Changes to a minibinder against a bacterial DUF7710 domain-containing protein

The target is a bacterial DUF7710 domain-containing protein.

Target sequence: MSETDFVWVFQGERASFPSAIFSSKKSAVQWIEQHNVSGMLSKYPLDVSVYEWSIASGFFKPRKDDHRTSEFIQSFSSACVEDSQYIDGIAVA

Starting binder sequence: SDDHLSPKLRHEVKQLMIALAKQGFTADQITEAANEFLRANGVRSLEIEVDVFEENGKVSYPVRPVR

Modelled complex:
Amino acid sequence: MSETDFVWVFQGERASFPSAIFSSKKSAVQWIEQHNVSGMLSKYPLDVSVYEWSIASGFFKPRKDDHRTSEFIQSFSSACVEDSQYIDGIAVA
Amino acid sequence: SDDHLSPKLRHEVKQLMIALAKQGFTADQITEAANEFLRANGVRSLEIEVDVFEENGKVSYPVRPVR
Repeated sequence: MSETDFVWVFQGERASFPSAIFSSKKSAVQWIEQHNVSGMLSKYPLDVSVYEWSIASGFFKPRKDDHRTSEFIQSFSSACVEDSQYIDGIAVA
Repeated sequence: SDDHLSPKLRHEVKQLMIALAKQGFTADQITEAANEFLRANGVRSLEIEVDVFEENGKVSYPVRPVR
């Protein structure tokens, strides 16, 4: 894989689940602006878990046996996952 | 109200963790602060375990049910 592909996932502010996934940030932002939605837009690696992506990118290094368990991997998140908050279609700093 | 991690609250605790990591707090200290923040905001069914990769200052954190 010469480059990691990404998708942009939107979850509304009071929603329990994501409501839209985009192959580009531009199309995600256009949709957010068109509908004046509020929520979180997050950039996720495609076909690679956040856990594996974080290791490959140098954002995380397993140091304990616990770091390799199913429970750890399935719940893994990283501050290096890019996200942006939107309110009524406008990005919040 | 409900015991869940909303997108807004998730963003806020993430910013707290990043800020503490930049101030040089240890992973254990950041973990305690993050979970205290969750409890103060009514989230009791989940906990965060922070791991700070000092080489580039990045923060990783599993979020799991309390068991």

All structures and effects on binding described here are computed predictions, not measurements.

Round 1 makes p.Lys8Ala + p.Asp51Gln + p.Phe53Val, and predicted affinity falls. In the parent sequence, Lys8 on the binder's first helix only grazes the target. On the first strand, Asp51 forms a salt bridge with target Arg63, and Phe53 lies against target Gly58, Phe59 and Lys61. The variant cannot be placed reliably, so the lost charge and the lost ring are both possible causes.

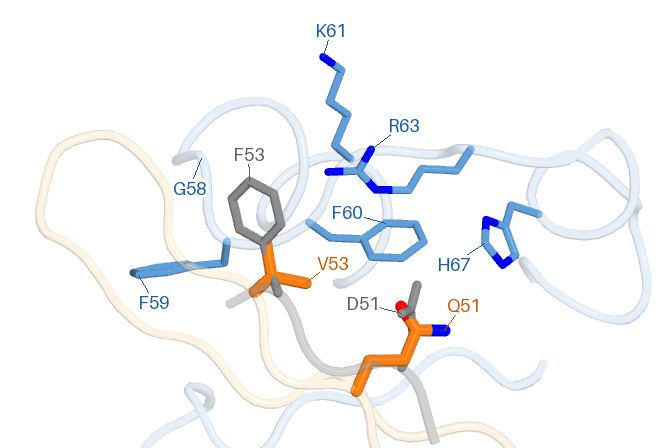
p.Phe53Val and p.Asp51Gln, old side chains gray and new ones orange, with target Phe59, Lys61 and Arg63 in blue. Here and below, any dashes link polar atoms that lie close in one sampled model; only those that persist from model to model count as bonds in the text.

In round 2, p.His4Lys + p.His11Leu + p.Val66Ala leaves predicted affinity about the same. Helix position 11 trades contact with target Met40 for Gln85, while loop positions 4 and 66 hardly engage the target. Binder Arg10 gains a hydrogen bond to target Ser42 and binder Val59 loses one to Ser78, which may cancel out. The parent sequence stays.

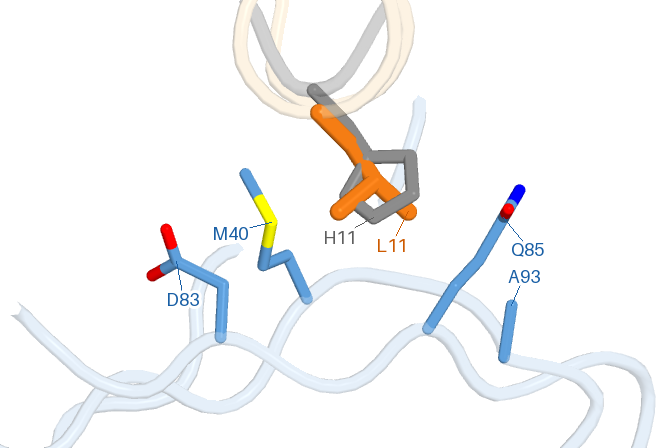
p.His11Leu near target Met40, Asp83 and Gln85.

Round 3, p.Lys14Leu + p.Phe53Val + p.Pro62Glu, is disfavored by the calculation. Leucine cannot reproduce the salt bridge from helix residue Lys14 to target Asp83, or its hydrogen bonds to the backbone of target Ala79 and Val81. Glutamate puts a charge where Pro62, on the second strand, meets target Phe72. No dependable complex emerges, and the blame cannot be divided.

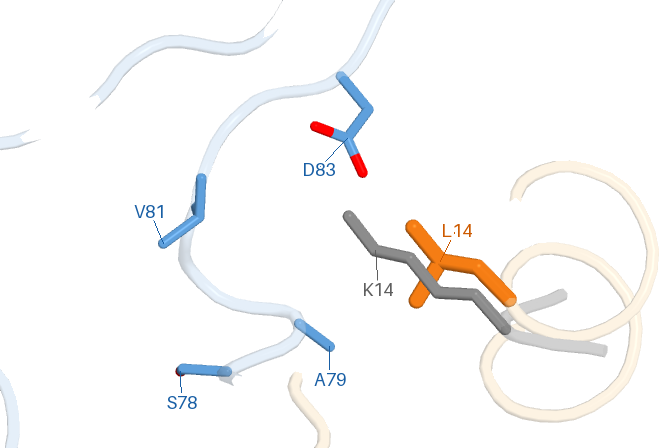
p.Lys14Leu with target Ala79, Val81 and Asp83.

Round 4 tries p.Pro7Asn + p.Ser60Ala, which is predicted to bind worse. Pro7, on the first helix, rests on target Gln11, Glu13 and Met40, and Ser60, on the second strand, sits against target Phe60 and Phe76. The variant's placement is too uncertain to show what replaces these contacts.

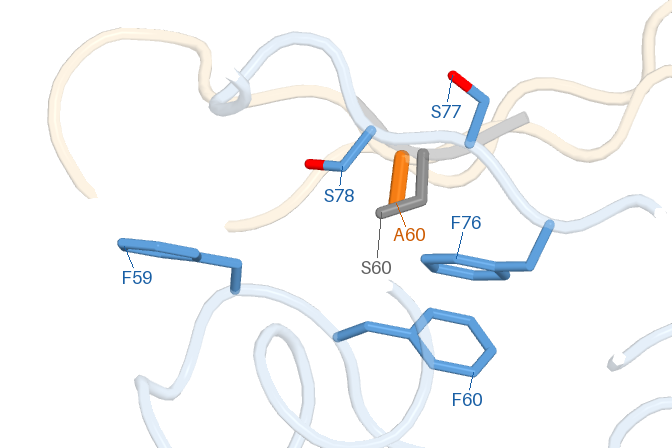
p.Ser60Ala beside target Phe60 and Phe76.

With p.Pro7Asn alone in round 5, predicted affinity again falls. The placement is again uncertain, so this change could account for round 4 by itself. Proline's rigid, nonpolar ring may both steady the start of the helix and suit target Met40 better than an amide.

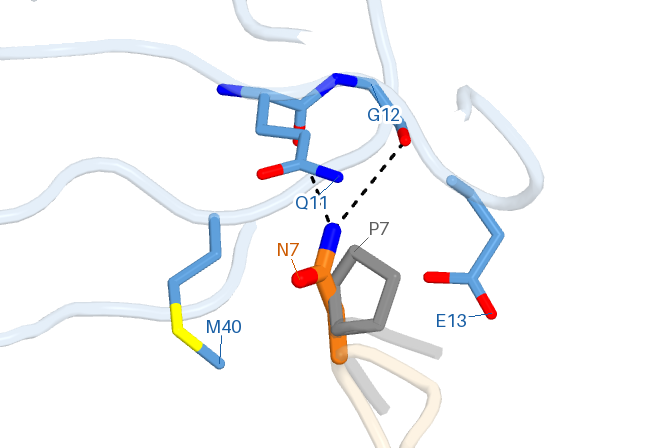
p.Pro7Asn near target Gln11, Glu13 and Met40.

Round 6 makes p.Pro62Val, and the design is predicted to bind better. Proline contacts only target Phe72, whereas valine also reaches Ser75 and Phe76. Valine suits a strand and offers a branched, nonpolar surface to the aromatic rings, which probably explains the gain. The neighboring strand adjusts, with binder Phe53 reaching target His67 and Phe72 and binder Asp51 losing its salt bridge. This becomes the parent sequence.

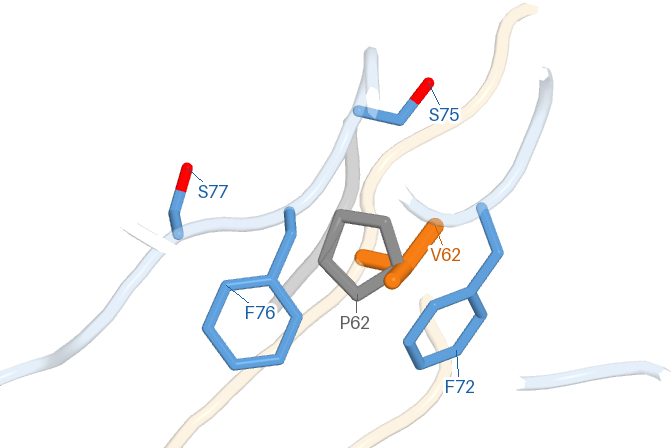
p.Pro62Val with target Phe72, Ser75 and Phe76.

The round 7 change, p.Glu55Ile, is computed to be unfavorable. Glu55, in the loop between the binder's strands, now makes the salt bridge with target Arg63. Isoleucine still touches target Phe60 and Lys61 but gives up that charge pair and the contact with Phe59, and binder Asn56 loses its hydrogen bond to the target Gly58 backbone. Nonpolar contact seems a poor exchange for these polar links.

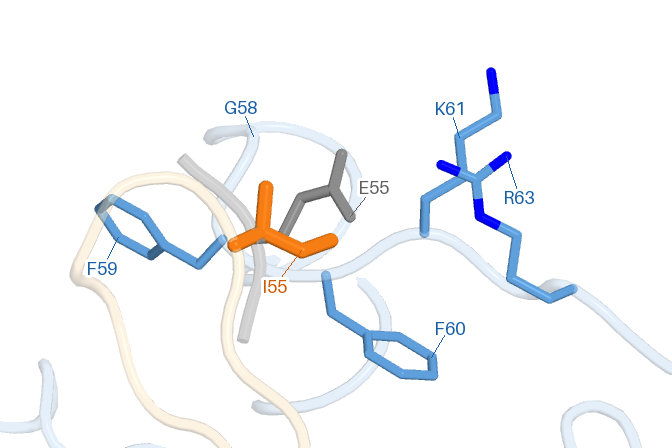
p.Glu55Ile with target Phe60, Lys61 and Arg63.

In round 8, p.His11Leu + p.Asn56Thr raises predicted affinity greatly and is carried forward. His11 lies on target Met40, while leucine lightly touches Met40, Asp83 and Gln85, and binder Arg10 settles against Met40. Thr56 only brushes target Gly58, without the earlier hydrogen bond. These contacts do not explain so large a gain. The same leucine was part of a neutral set in round 2, so the surrounding sequence may matter.

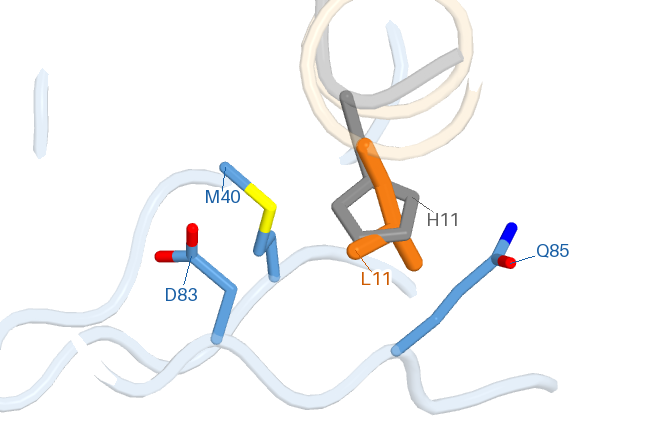
p.His11Leu facing target Met40, Asp83 and Gln85.

Predicted affinity falls with p.Lys14Glu in round 9. The salt bridge with target Asp83 turns into a close approach of like charges, and the hydrogen bond to the target Val81 backbone disappears. Binder Arg10 pairs with Asp83 instead, apparently without making up the loss. This spot seems to need a positive hydrogen-bond donor.

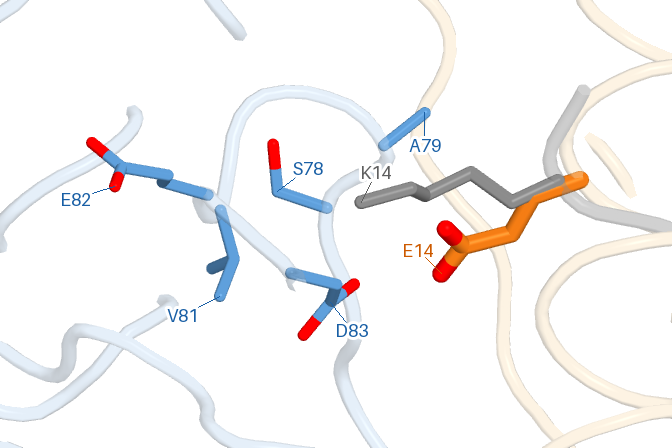
p.Lys14Glu with target Val81 and Asp83.

Round 10, p.Pro7Gln + p.Tyr61Asn, is strongly disfavored by the calculation. In the parent sequence, Tyr61 on the second strand pairs its backbone with target Ser77 and lays its ring along target Ser77, Ser78 and Ala79. Asparagine is too short to cover that stretch, and Pro7 is lost from target Met40 as well. Either could matter, since no trustworthy complex is obtained.

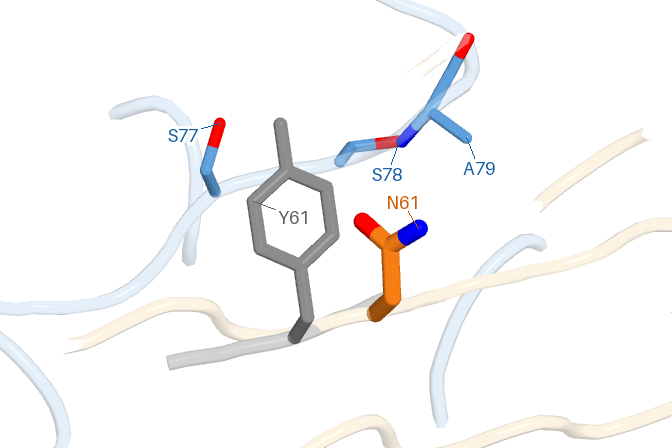
p.Tyr61Asn, laid onto the earlier design's pose, with target Ser77, Ser78 and Ala79.

Round 11 combines p.Phe53Ser + p.Lys58Trp + p.Val59Gln and is predicted to bind much worse. Ser53 keeps little of the ring's contact with target Gly58 and Phe59, and none with Lys61. On the second strand, Trp58 meets target Phe59 and Cys80 as lysine did, and Gln59 retains the backbone pairing with target Ala79. Binder Tyr61, however, comes away from Ala79. Poorer packing is a plausible cause, though no change is isolated.

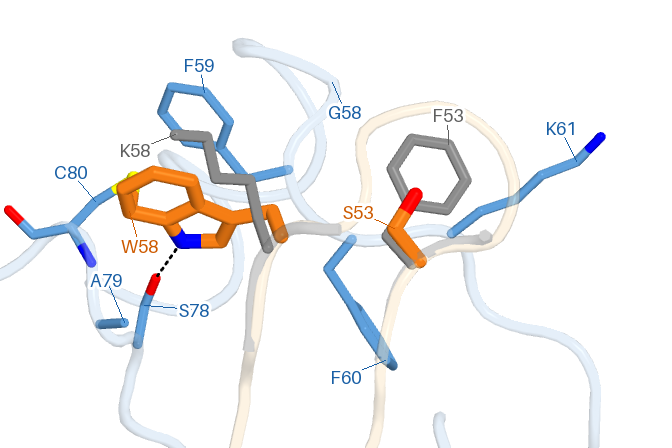
p.Phe53Ser and p.Lys58Trp with target Gly58, Phe59 and Cys80.

The set in round 12, p.Ile18Lys + p.Phe53Asn + p.Ser60Ala, is computed to be unfavorable. Asn53 swaps ring packing for a hydrogen bond to the target Gly58 backbone, and Ala60 keeps serine's neighbors. On the first helix, Lys18 still touches target Ala79, but binder Tyr61 no longer does. A charged side chain may suit that small nonpolar residue less well than isoleucine.

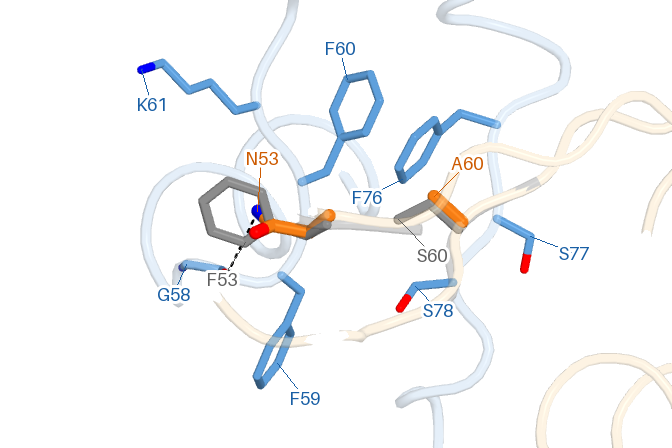
p.Phe53Asn and p.Ser60Ala with target Gly58, Phe60 and Phe76.

Round 13 makes p.Arg10Phe + p.Glu49Asp + p.Phe53Asn, and the calculation favors it. Phe10 gives up arginine's hydrogen bond to target Gln11 and lies against Met40 and Asp83, with binder Leu11 also settling onto Met40. The shorter Asp49, on the first strand, no longer brings its charge close to target Asp66. Asn53 bonds to the target Gly58 backbone and touches Phe59. Better cover of the methionine and less repulsion could both help, while Asn53 has now appeared with opposite outcomes. All three changes enter the parent sequence.

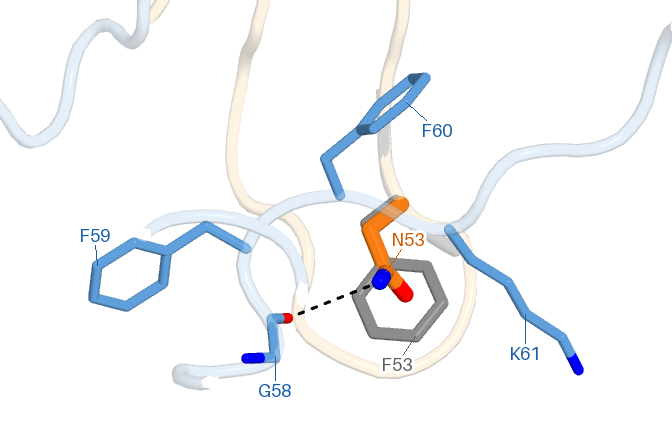
p.Phe53Asn with target Gly58 and Phe59.

In round 14, p.Asp2Trp + p.Pro7Tyr + p.Thr56Leu lowers predicted affinity. Asp2, near the binder's N terminus, now has a salt bridge with target Arg14, whereas tryptophan finds no lasting partner. Tyr7 keeps most of proline's contacts and bonds to the target Gln11 backbone. Leu56 cannot make the hydrogen bond that Thr56 now offers target Gly58, and binder Lys14 loses its bond to target Ala79. The lost polar links may outweigh the new one.

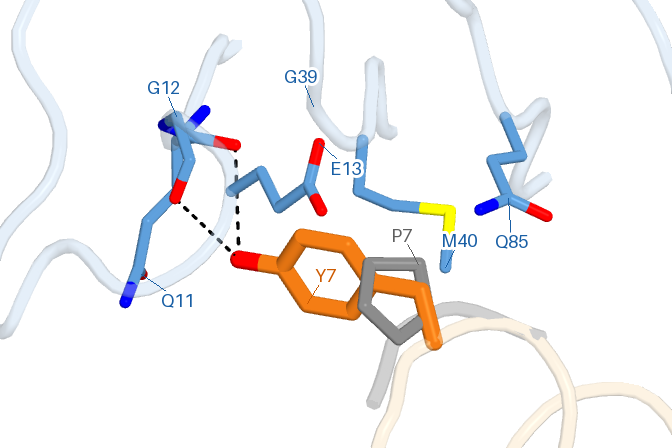
p.Pro7Tyr with target Gln11, Gly39, Met40 and Gln85.

Round 15, p.Tyr61His, is predicted to bind worse. The backbone pairing with target Ser77 survives, but the smaller ring no longer reaches Ser78 or Ala79. Tyrosine therefore seems to contribute through its broad side chain as well as its place in the strand.

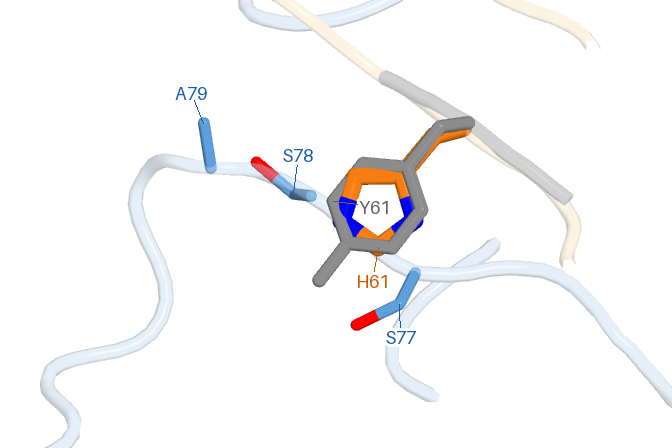
p.Tyr61His along target Ser77, Ser78 and Ala79.

With p.Ser60Ile in round 16, predicted affinity falls sharply. Isoleucine keeps the contacts with target Phe60 and Phe76 and adds Ser78, yet binder Tyr61 leaves target Ala79 and binder Thr56 loses its hydrogen bond. Despite the aromatic surroundings, there is probably too little room for a branched side chain without displacing the strand.

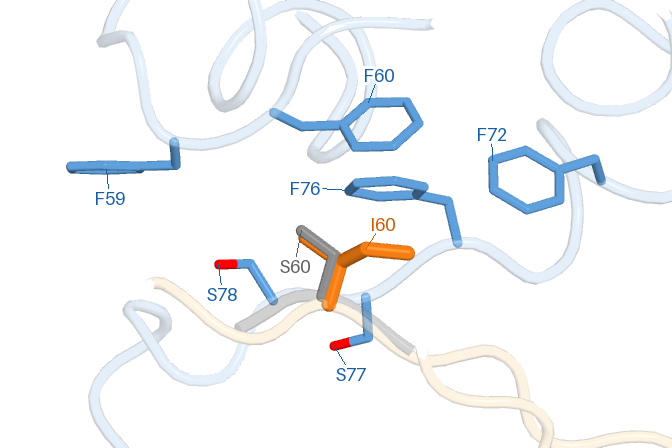
p.Ser60Ile among target Phe60, Phe76 and Ser78.

Round 17 tries p.Thr56Ile, with essentially no change in predicted affinity. The loop exchanges its hydrogen bond to target Gly58 for nonpolar contact with target Phe59. That bond thus looks replaceable, which suggests it was not the main loss in round 14. Threonine stays.

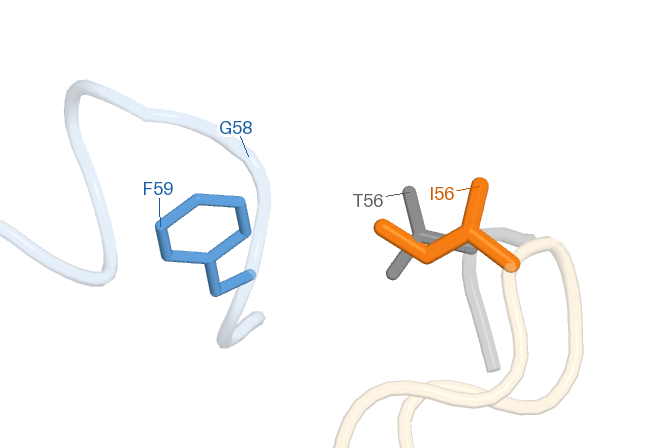
p.Thr56Ile beside target Gly58 and Phe59.

The round 18 change, p.Leu11Ala, is computed to be strongly unfavorable. Leucine by now fits against target Met40, Asp83 and Gln85, none of which alanine holds. Binder Phe10 also leaves Met40, and Asp2 and Tyr61 lose contacts farther away, suggesting that the leucine's bulk seats the whole helix.

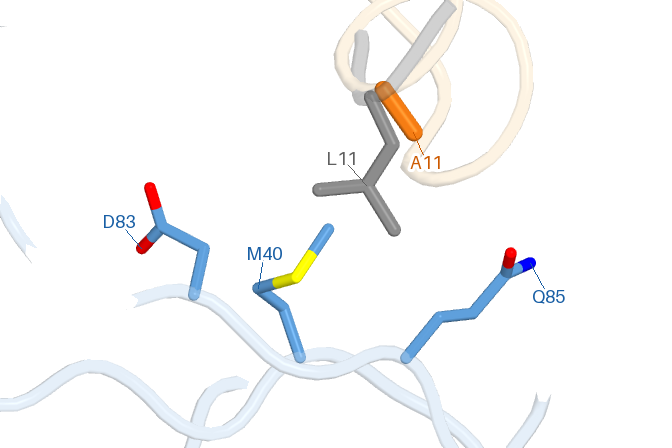
p.Leu11Ala with target Met40, Asp83 and Gln85.

Round 19, p.Ser60His + p.Tyr61Gln, is predicted to bind far worse. The variant has no reliable placement. Crowding against target Phe60 and Phe76 and loss of the ring along target Ser77 to Ala79 would both fit the single changes in rounds 15 and 16.

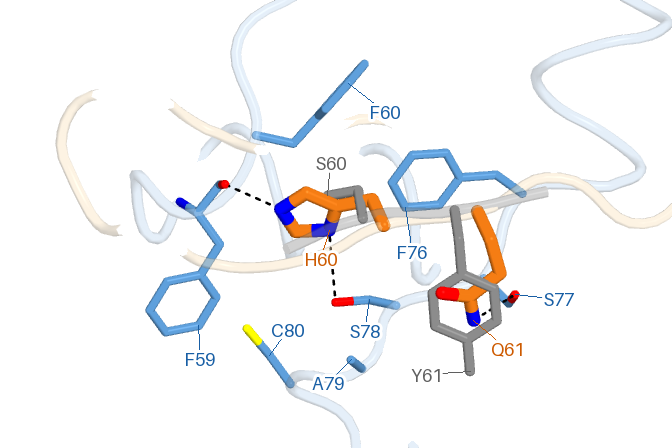
p.Ser60His and p.Tyr61Gln with target Phe60, Phe76, Ser77 and Ala79.

The best design comes from round 13 and carries p.Arg10Phe + p.His11Leu + p.Glu49Asp + p.Phe53Asn + p.Asn56Thr + p.Pro62Val. It is predicted to bind far better than the starting binder, with a confidently modelled interface.

Final binder sequence: SDDHLSPKLFLEVKQLMIALAKQGFTADQITEAANEFLRANGVRSLEIDVDVNEETGKVSYVVRPVR

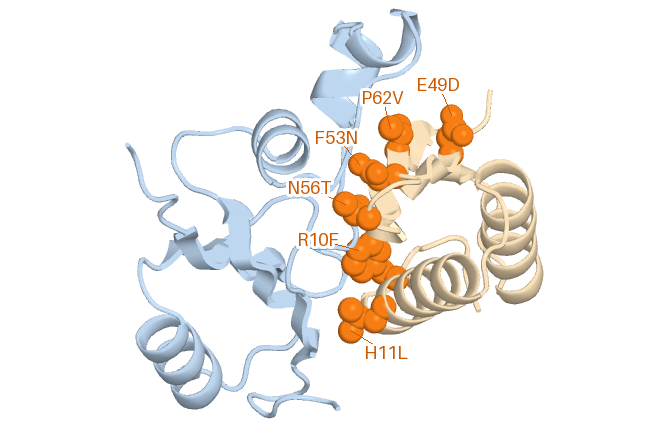
The final complex, target pale blue and binder pale orange, with side chains that differ from the start as orange spheres.

Against this target, the predictions favor a binder strand whose backbone pairs with target Ser77 and Ala79. That strand does best with a small residue at 60 against target Phe60 and Phe76, a broad tyrosine ring at 61, and valine at 62 against target Phe72. On the helix, they favor proline at 7 and a substantial nonpolar side chain at 11 over target Met40, with lysine at 14 for target Asp83 and the nearby backbone. Binder Phe10, Asp49 and Asn53 are supported only as a group, and position 56 accepts threonine or isoleucine.

The predictions argue against bulk at binder position 60, smaller side chains at 11 or 61, a negative charge at 14, and removing the acidic residues that pair with target Arg63.